Engineer: The target is a Roadblock/LAMTOR2 domain-containing protein from a Planctomycetota bacterium: MDEILVQLNRVRGVGGSLLCSADGLPIATALREGADESRLAAAVASLVESASRMASMLQLGSVASTAATSDTGSILLLAAGNAYLVIVADPAANLALLQLEAKPFVERIAQRLSL

The starting binder is a nanobody: QVQLVESGGGLVQAGGSLRLSCAVSGRTSDIYANGWFRQAPGKEREFVAGINWSGSFTYVADSAKGRFTISRDNAKNSVYLQMDSLKPEDTALYYCAALDKGRSGNFLRPEGYAYWGQGTQVTVSS

Where does it sit?

Analyst: It covers the target's Asp23 to Ala28 stretch, where a loop runs into a strand, and reaches both ends of the target chain. The binder uses all three CDR loops and a little framework, numbered sequentially rather than by an antibody scheme. All structures and outcomes here are computer predictions, not measurements. Each variant is compared with the template, the best design so far.

Engineer: What does S104P/L108K in CDR3 do?

Analyst: It ranks far worse, with no reliable pose. In the template, Ser104 only grazes the target's Glu37 and Ser38, while Leu108 rests on its Met1 and Ile27. Lysine may put a charge on that greasy patch, and proline may distort the loop, but the effects can't be separated.

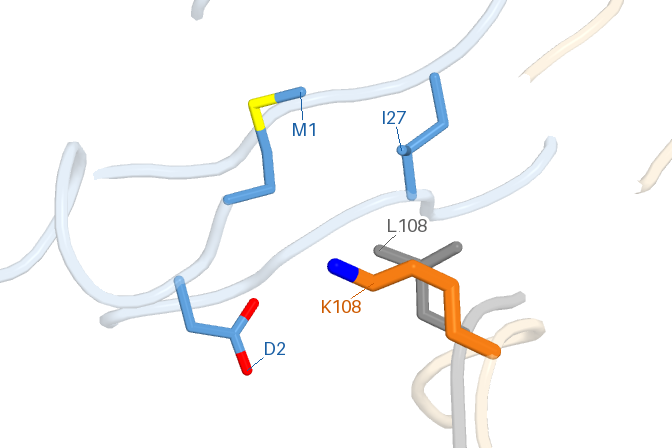
L108K beside target Met1, Asp2 and Ile27, with the old side chain gray, the new one orange and target residues blue. These views use one predicted model apiece and draw its polar contacts as dashes; only those that persist from model to model count as bonds in the text.

Engineer: And Y32F, in CDR1?

Analyst: Predicted affinity rises. Tyrosine packs against the target's Leu25, and phenylalanine extends that contact to Asp23 and Gly24. Dropping the hydroxyl may let the ring settle closer to the target loop. This variant becomes the template.

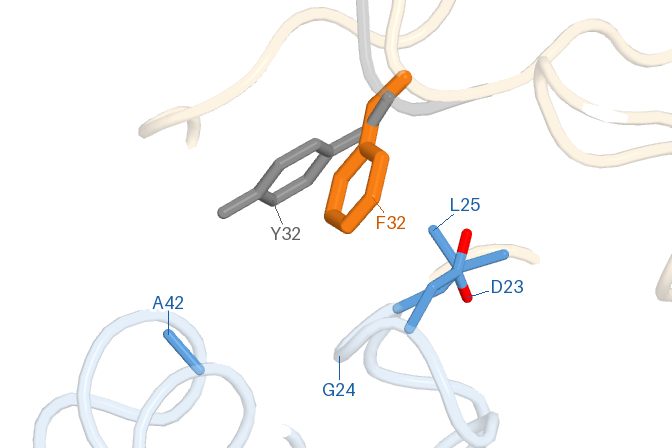
Y32F with target Asp23, Gly24, Leu25 and Ala42.

Engineer: How does N106L in CDR3 fare?

Analyst: It ranks better and is carried forward. Asparagine lies against the target's Pro26 and Ile27, whereas leucine covers Pro26, Ala28 and Thr29. A nonpolar side chain probably suits this largely nonpolar surface better than an amide. The binder's Phe107 also gains target Ile27 and its Lys65 gains Leu115, though its Leu99 leaves Leu25.

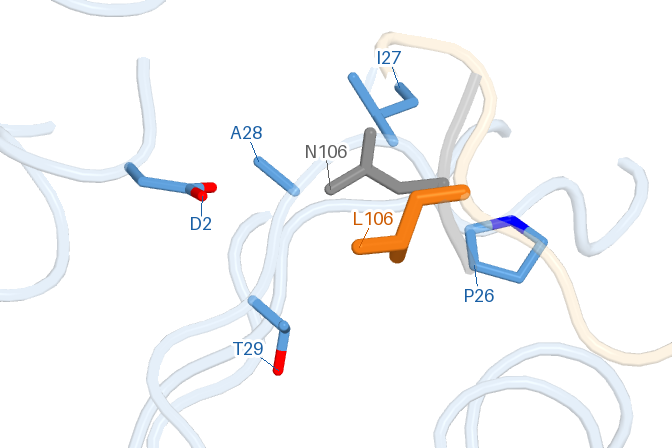
N106L with target Asp2, Pro26, Ile27, Ala28 and Thr29.

Engineer: What about S104R/L106I, in the same loop?

Analyst: The pair is predicted to boost binding. Where serine only brushes the target, Arg104 forms salt bridges with its acidic Asp36 and Glu37 and hydrogen-bonds to the Ala35 backbone. Ile106 keeps target Ala28 and Thr29, trading Pro26 for Ile27 and Glu37.

New hydrogen bonds also join binder Leu108 to target Ile27, backbone to backbone, and binder Arg109 to the backbone of target Thr29. CDR3 seems better seated along the strand, though neither swap can take sole credit. Both enter the template.

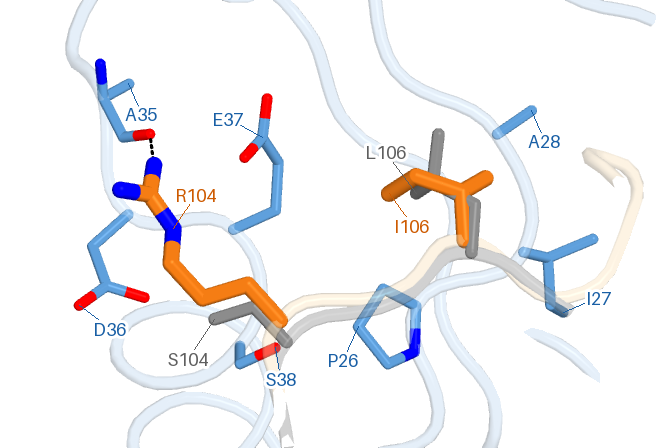
S104R/L106I with target Pro26 to Ala28 and Ala35 to Ser38.

Engineer: Does R104K change anything?

Analyst: It ranks about the same, so arginine stays. Lysine keeps the salt bridge to target Asp36 but loses the links to Glu37 and Ala35. Those extra bonds appear dispensable, at least while a positive charge remains near the acidic patch.

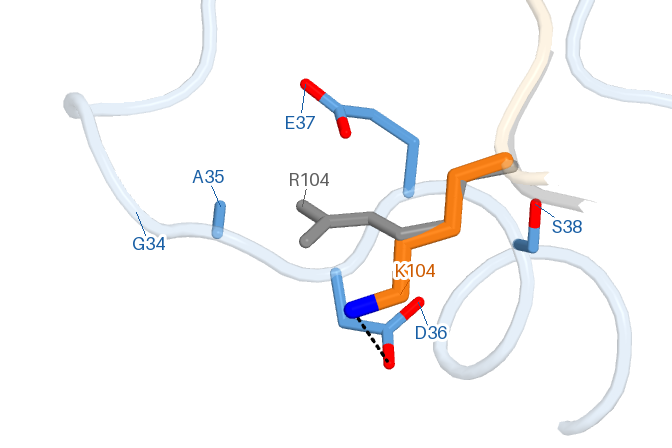
R104K with target Gly34 to Ser38.

Engineer: What happens with F107W in CDR3?

Analyst: It's a poorer predicted binder. Like phenylalanine, tryptophan packs against target Leu25 and Ile27 and makes a backbone hydrogen bond with Pro26. Over in CDR2, however, the binder's Phe57 loses target Leu113. The larger ring may nudge the interface out of position while gaining nothing itself.

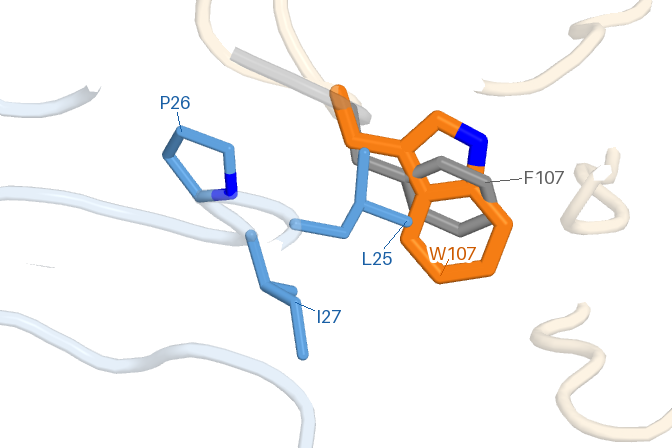
F107W with target Leu25, Pro26 and Ile27.

Engineer: And A33Q/Y59N, spanning CDR1 and CDR2?

Analyst: Predicted affinity falls sharply, and no dependable pose emerges. In the template, Ala33 sits against target Leu25, and Tyr59 lies across target Met1, Arg112 and Leu113. Glutamine could crowd the first spot, while asparagine removes a broad aromatic surface from the second. Either or both could be responsible.

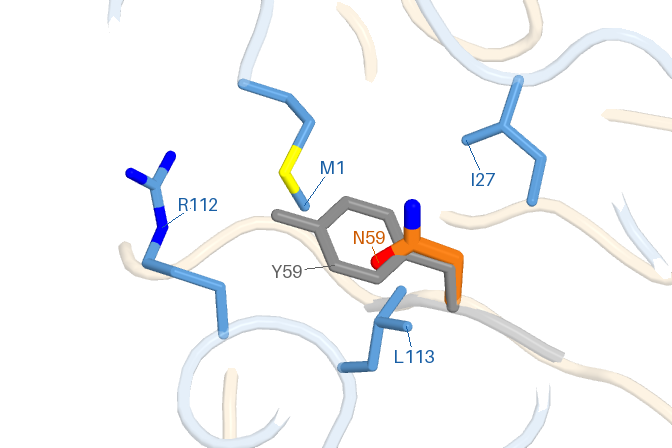
Y59N, with the variant laid onto the earlier design's pose, beside target Met1, Ile27, Arg112 and Leu113.

Engineer: How does N52R in CDR2 compare?

Analyst: It ranks worse. Asparagine hydrogen-bonds to the target's Asp23, and arginine replaces that with a salt bridge and some packing. The binder's Ile106 picks up target Pro26, but its Phe32 loses Asp23. The charges match, so the trouble may be fitting a long side chain where a short one already reaches.

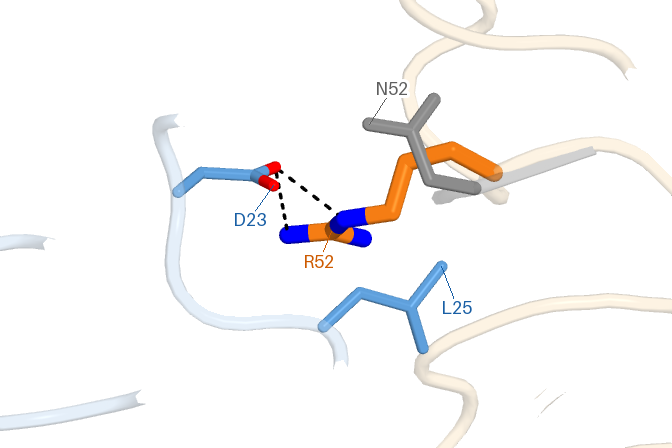
N52R with target Asp23 and Leu25.

Engineer: What about S56R, also in CDR2?

Analyst: The ranking is essentially unchanged, and serine stays. Both side chains make only glancing contact with target Asn82. The position seems to lie at the rim, where the added charge finds no partner.

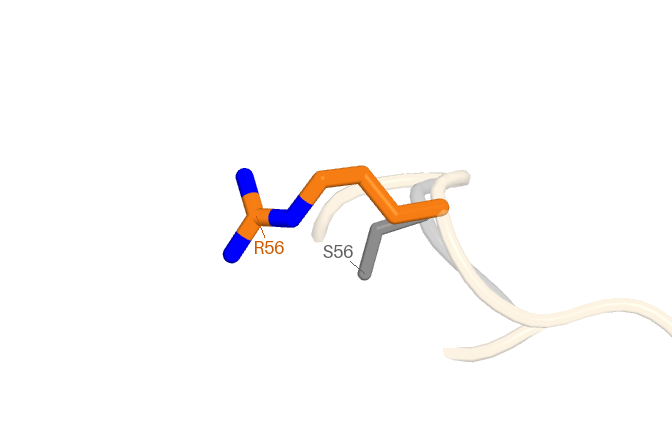
S56R, with no target residue close enough to be drawn.

Engineer: What does N52K do?

Analyst: It is predicted to diminish binding greatly. Lysine trades asparagine's hydrogen bond for a salt bridge to target Asp23 and also presses on Leu25. Binder Ile106 again gains Pro26, but binder Ala33 loses Leu25 and Phe57 loses Ser21. As with arginine, the salt bridge seems to come at the expense of neighbouring packing.

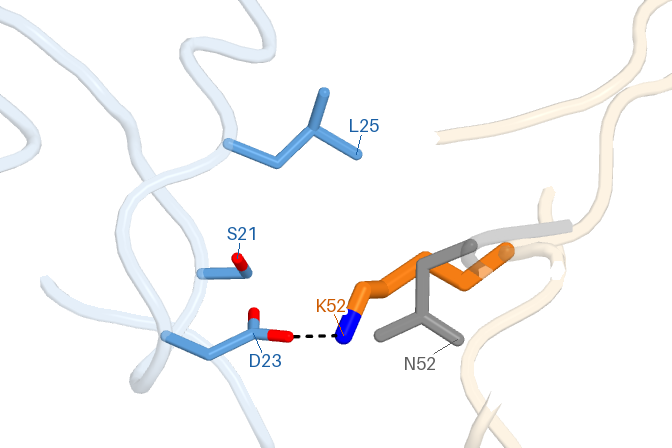
N52K with target Ser21, Asp23 and Leu25.

Engineer: And A33L, in CDR1?

Analyst: It ranks far worse, and its placement on the target becomes uncertain. Alanine's methyl group already touches target Leu25. Leucine is nonpolar too, so size is the likelier problem: there may be no room for more.

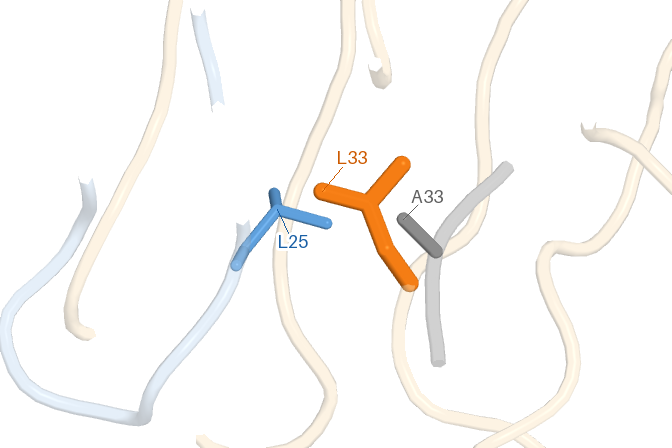
A33L with target Leu25.

Engineer: How does N52G turn out?

Analyst: Predicted affinity falls. Glycine gives up the hydrogen bond to target Asp23 and scarcely reaches Leu25. The binder's Ser54 bonds to Asp23 instead, evidently without making up the loss. With longer and shorter replacements both behind, asparagine seems to offer the appropriate reach and polarity.

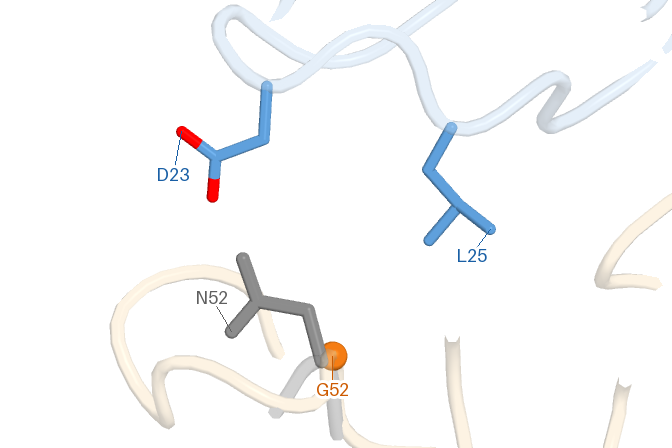
N52G with target Asp23 and Leu25.

Engineer: What about F57Y in CDR2?

Analyst: That's a much poorer predicted binder. Phenylalanine nestles among target Ser21, Ile27, Asn82 and Leu113, and tyrosine keeps all but Ser21. That modest change doesn't fully explain so large a drop. The hydroxyl may be crowded, or buried without a hydrogen-bond partner.

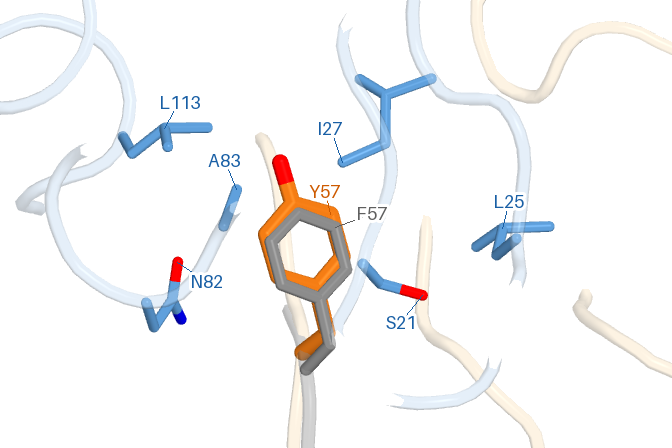
F57Y with target Ser21, Leu25, Ile27, Asn82, Ala83 and Leu113.

Engineer: And F107Y, in CDR3?

Analyst: It ranks worse. Tyrosine preserves the packing on target Leu25 and Ile27 and the backbone bond with Pro26, while the binder's Ile106 shifts from target Ala28 to Pro26. The contacts offer little explanation, though tyrosine, like tryptophan, adds bulk and a polar group to a nonpolar spot.

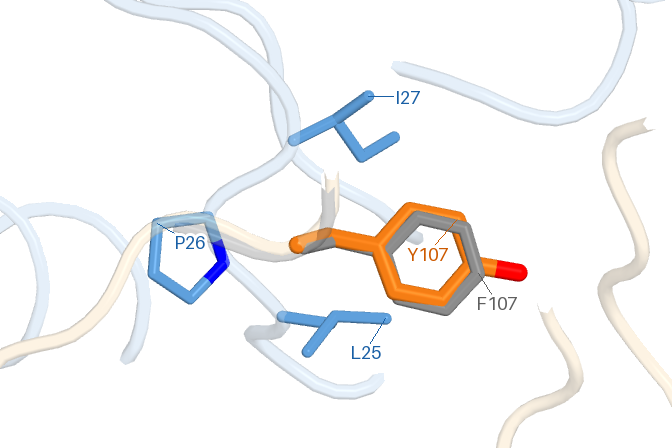
F107Y with target Leu25, Pro26 and Ile27.

Engineer: What happens with L108G next door?

Analyst: Predicted affinity falls steeply. Leucine packs against target Met1 and Ile27 and shares a backbone bond with Ile27, but glycine holds no lasting contact. Its neighbours loosen too: Phe107 leaves target Ile27, Arg109 loses its bond to Thr29, and Ile106 slips from Ala28 to Pro26. Glycine can still make backbone bonds, so leucine's side chain probably anchors this whole segment.

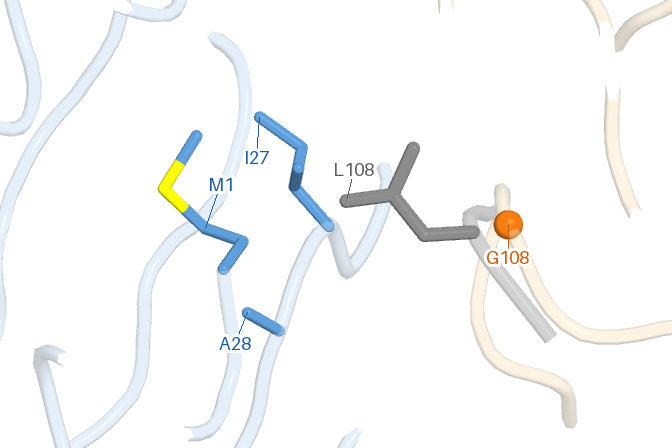
L108G with target Met1, Ile27 and Ala28.

Engineer: How does R103S/F107V in CDR3 fare?

Analyst: It ranks far worse. Arg103 only skims target Ser38, whereas Ser103 makes a backbone hydrogen bond to it. Val107 retains phenylalanine's partners, target Leu25, Pro26 and Ile27, and binder Ile106 gains Pro26. These contacts don't account for the drop. Valine may fill the space less well, but the swap at 103 could also contribute.

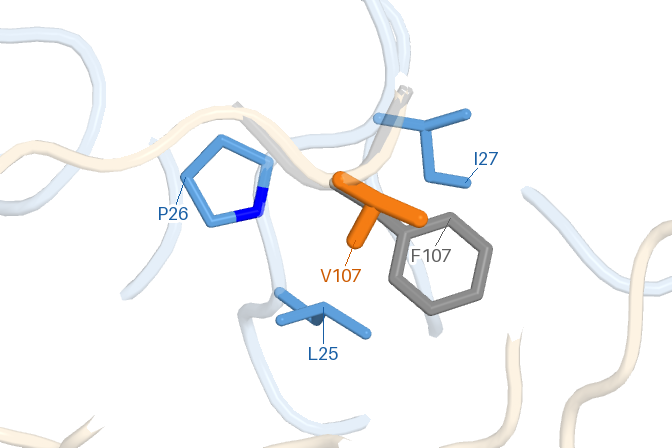
F107V with target Leu25, Pro26 and Ile27.

Engineer: What does F32R in CDR1 give?

Analyst: Predicted affinity holds about level, and phenylalanine stays. Arginine keeps contact with target Leu25 and exchanges the ring's packing on Asp23 and Gly24 for a hydrogen bond to the Gly24 backbone. So a ring isn't required here. What phenylalanine and arginine share, unlike tyrosine, is contact with Gly24, which may be what counts.

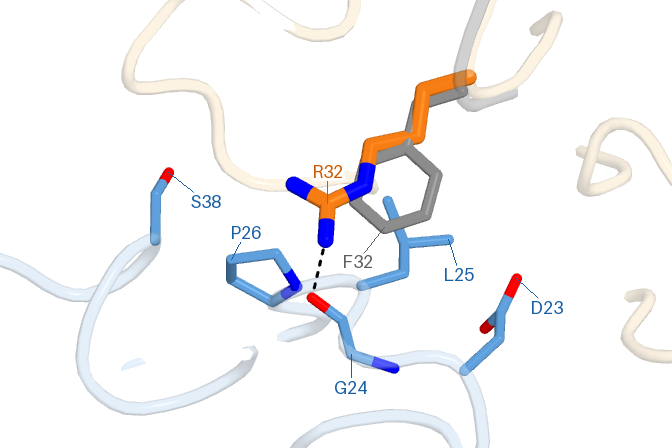
F32R with target Asp23 to Pro26 and Ser38.

Engineer: And A33W beside it?

Analyst: It's a far poorer predicted binder, without a trustworthy pose. Tryptophan puts a large double ring where alanine's methyl meets target Leu25. Together with the leucine result, that suggests a tight space.

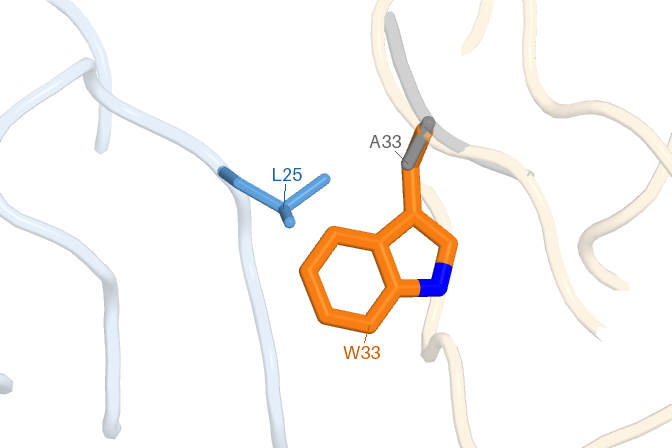
A33W, with the variant laid onto the earlier design's pose, beside target Leu25.

Engineer: Which design comes out best overall?

Analyst: The template carrying Y32F/S104R/N106I, with position 106 reached by way of leucine. It ranks far better than the start, and its predicted interface is confident.

Its sequence is: QVQLVESGGGLVQAGGSLRLSCAVSGRTSDIFANGWFRQAPGKEREFVAGINWSGSFTYVADSAKGRFTISRDNAKNSVYLQMDSLKPEDTALYYCAALDKGRRGIFLRPEGYAYWGQGTQVTVSS

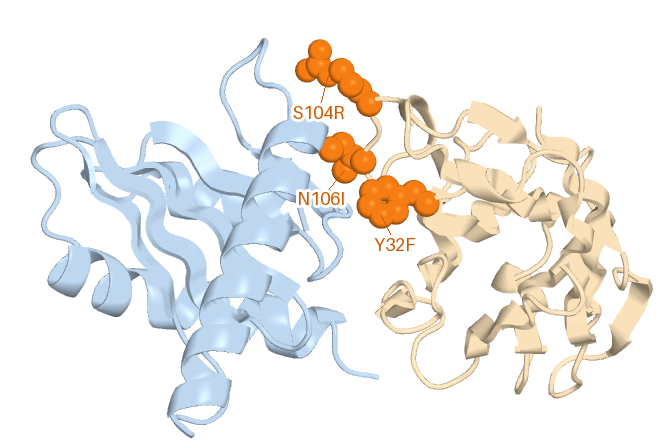
The whole final complex, with the target pale blue, the binder pale orange and side chains that differ from the start as orange spheres.

Engineer: So what does this target want from a binder?

Analyst: The predictions favor close nonpolar packing around the target's Leu25, Ile27 and Met1, with CDR3 bonded along the backbone from Pro26 to Thr29. On the binder, that means a branched nonpolar residue at 106, leucine at 108, and phenylalanine at both 57 and 107. They also favor little alanine at 33 and compact asparagine at 52, facing target Asp23.

The edges look more flexible. Binder position 32 takes phenylalanine or arginine, 56 takes serine or arginine, and 104 takes arginine or lysine beside target Asp36. The best design also has Tyr59, Asp62 and Lys65 meeting target Arg112, and Arg109 pairing with target Asp2, though none is tested alone.

The predictions argue against bulk at 33, a hydroxyl on either ring at 57 or 107, tryptophan at 107, and glycine at 52 or 108. They also disfavor long cations at 52, where even a new salt bridge appears to be worth less than the fit it disturbs.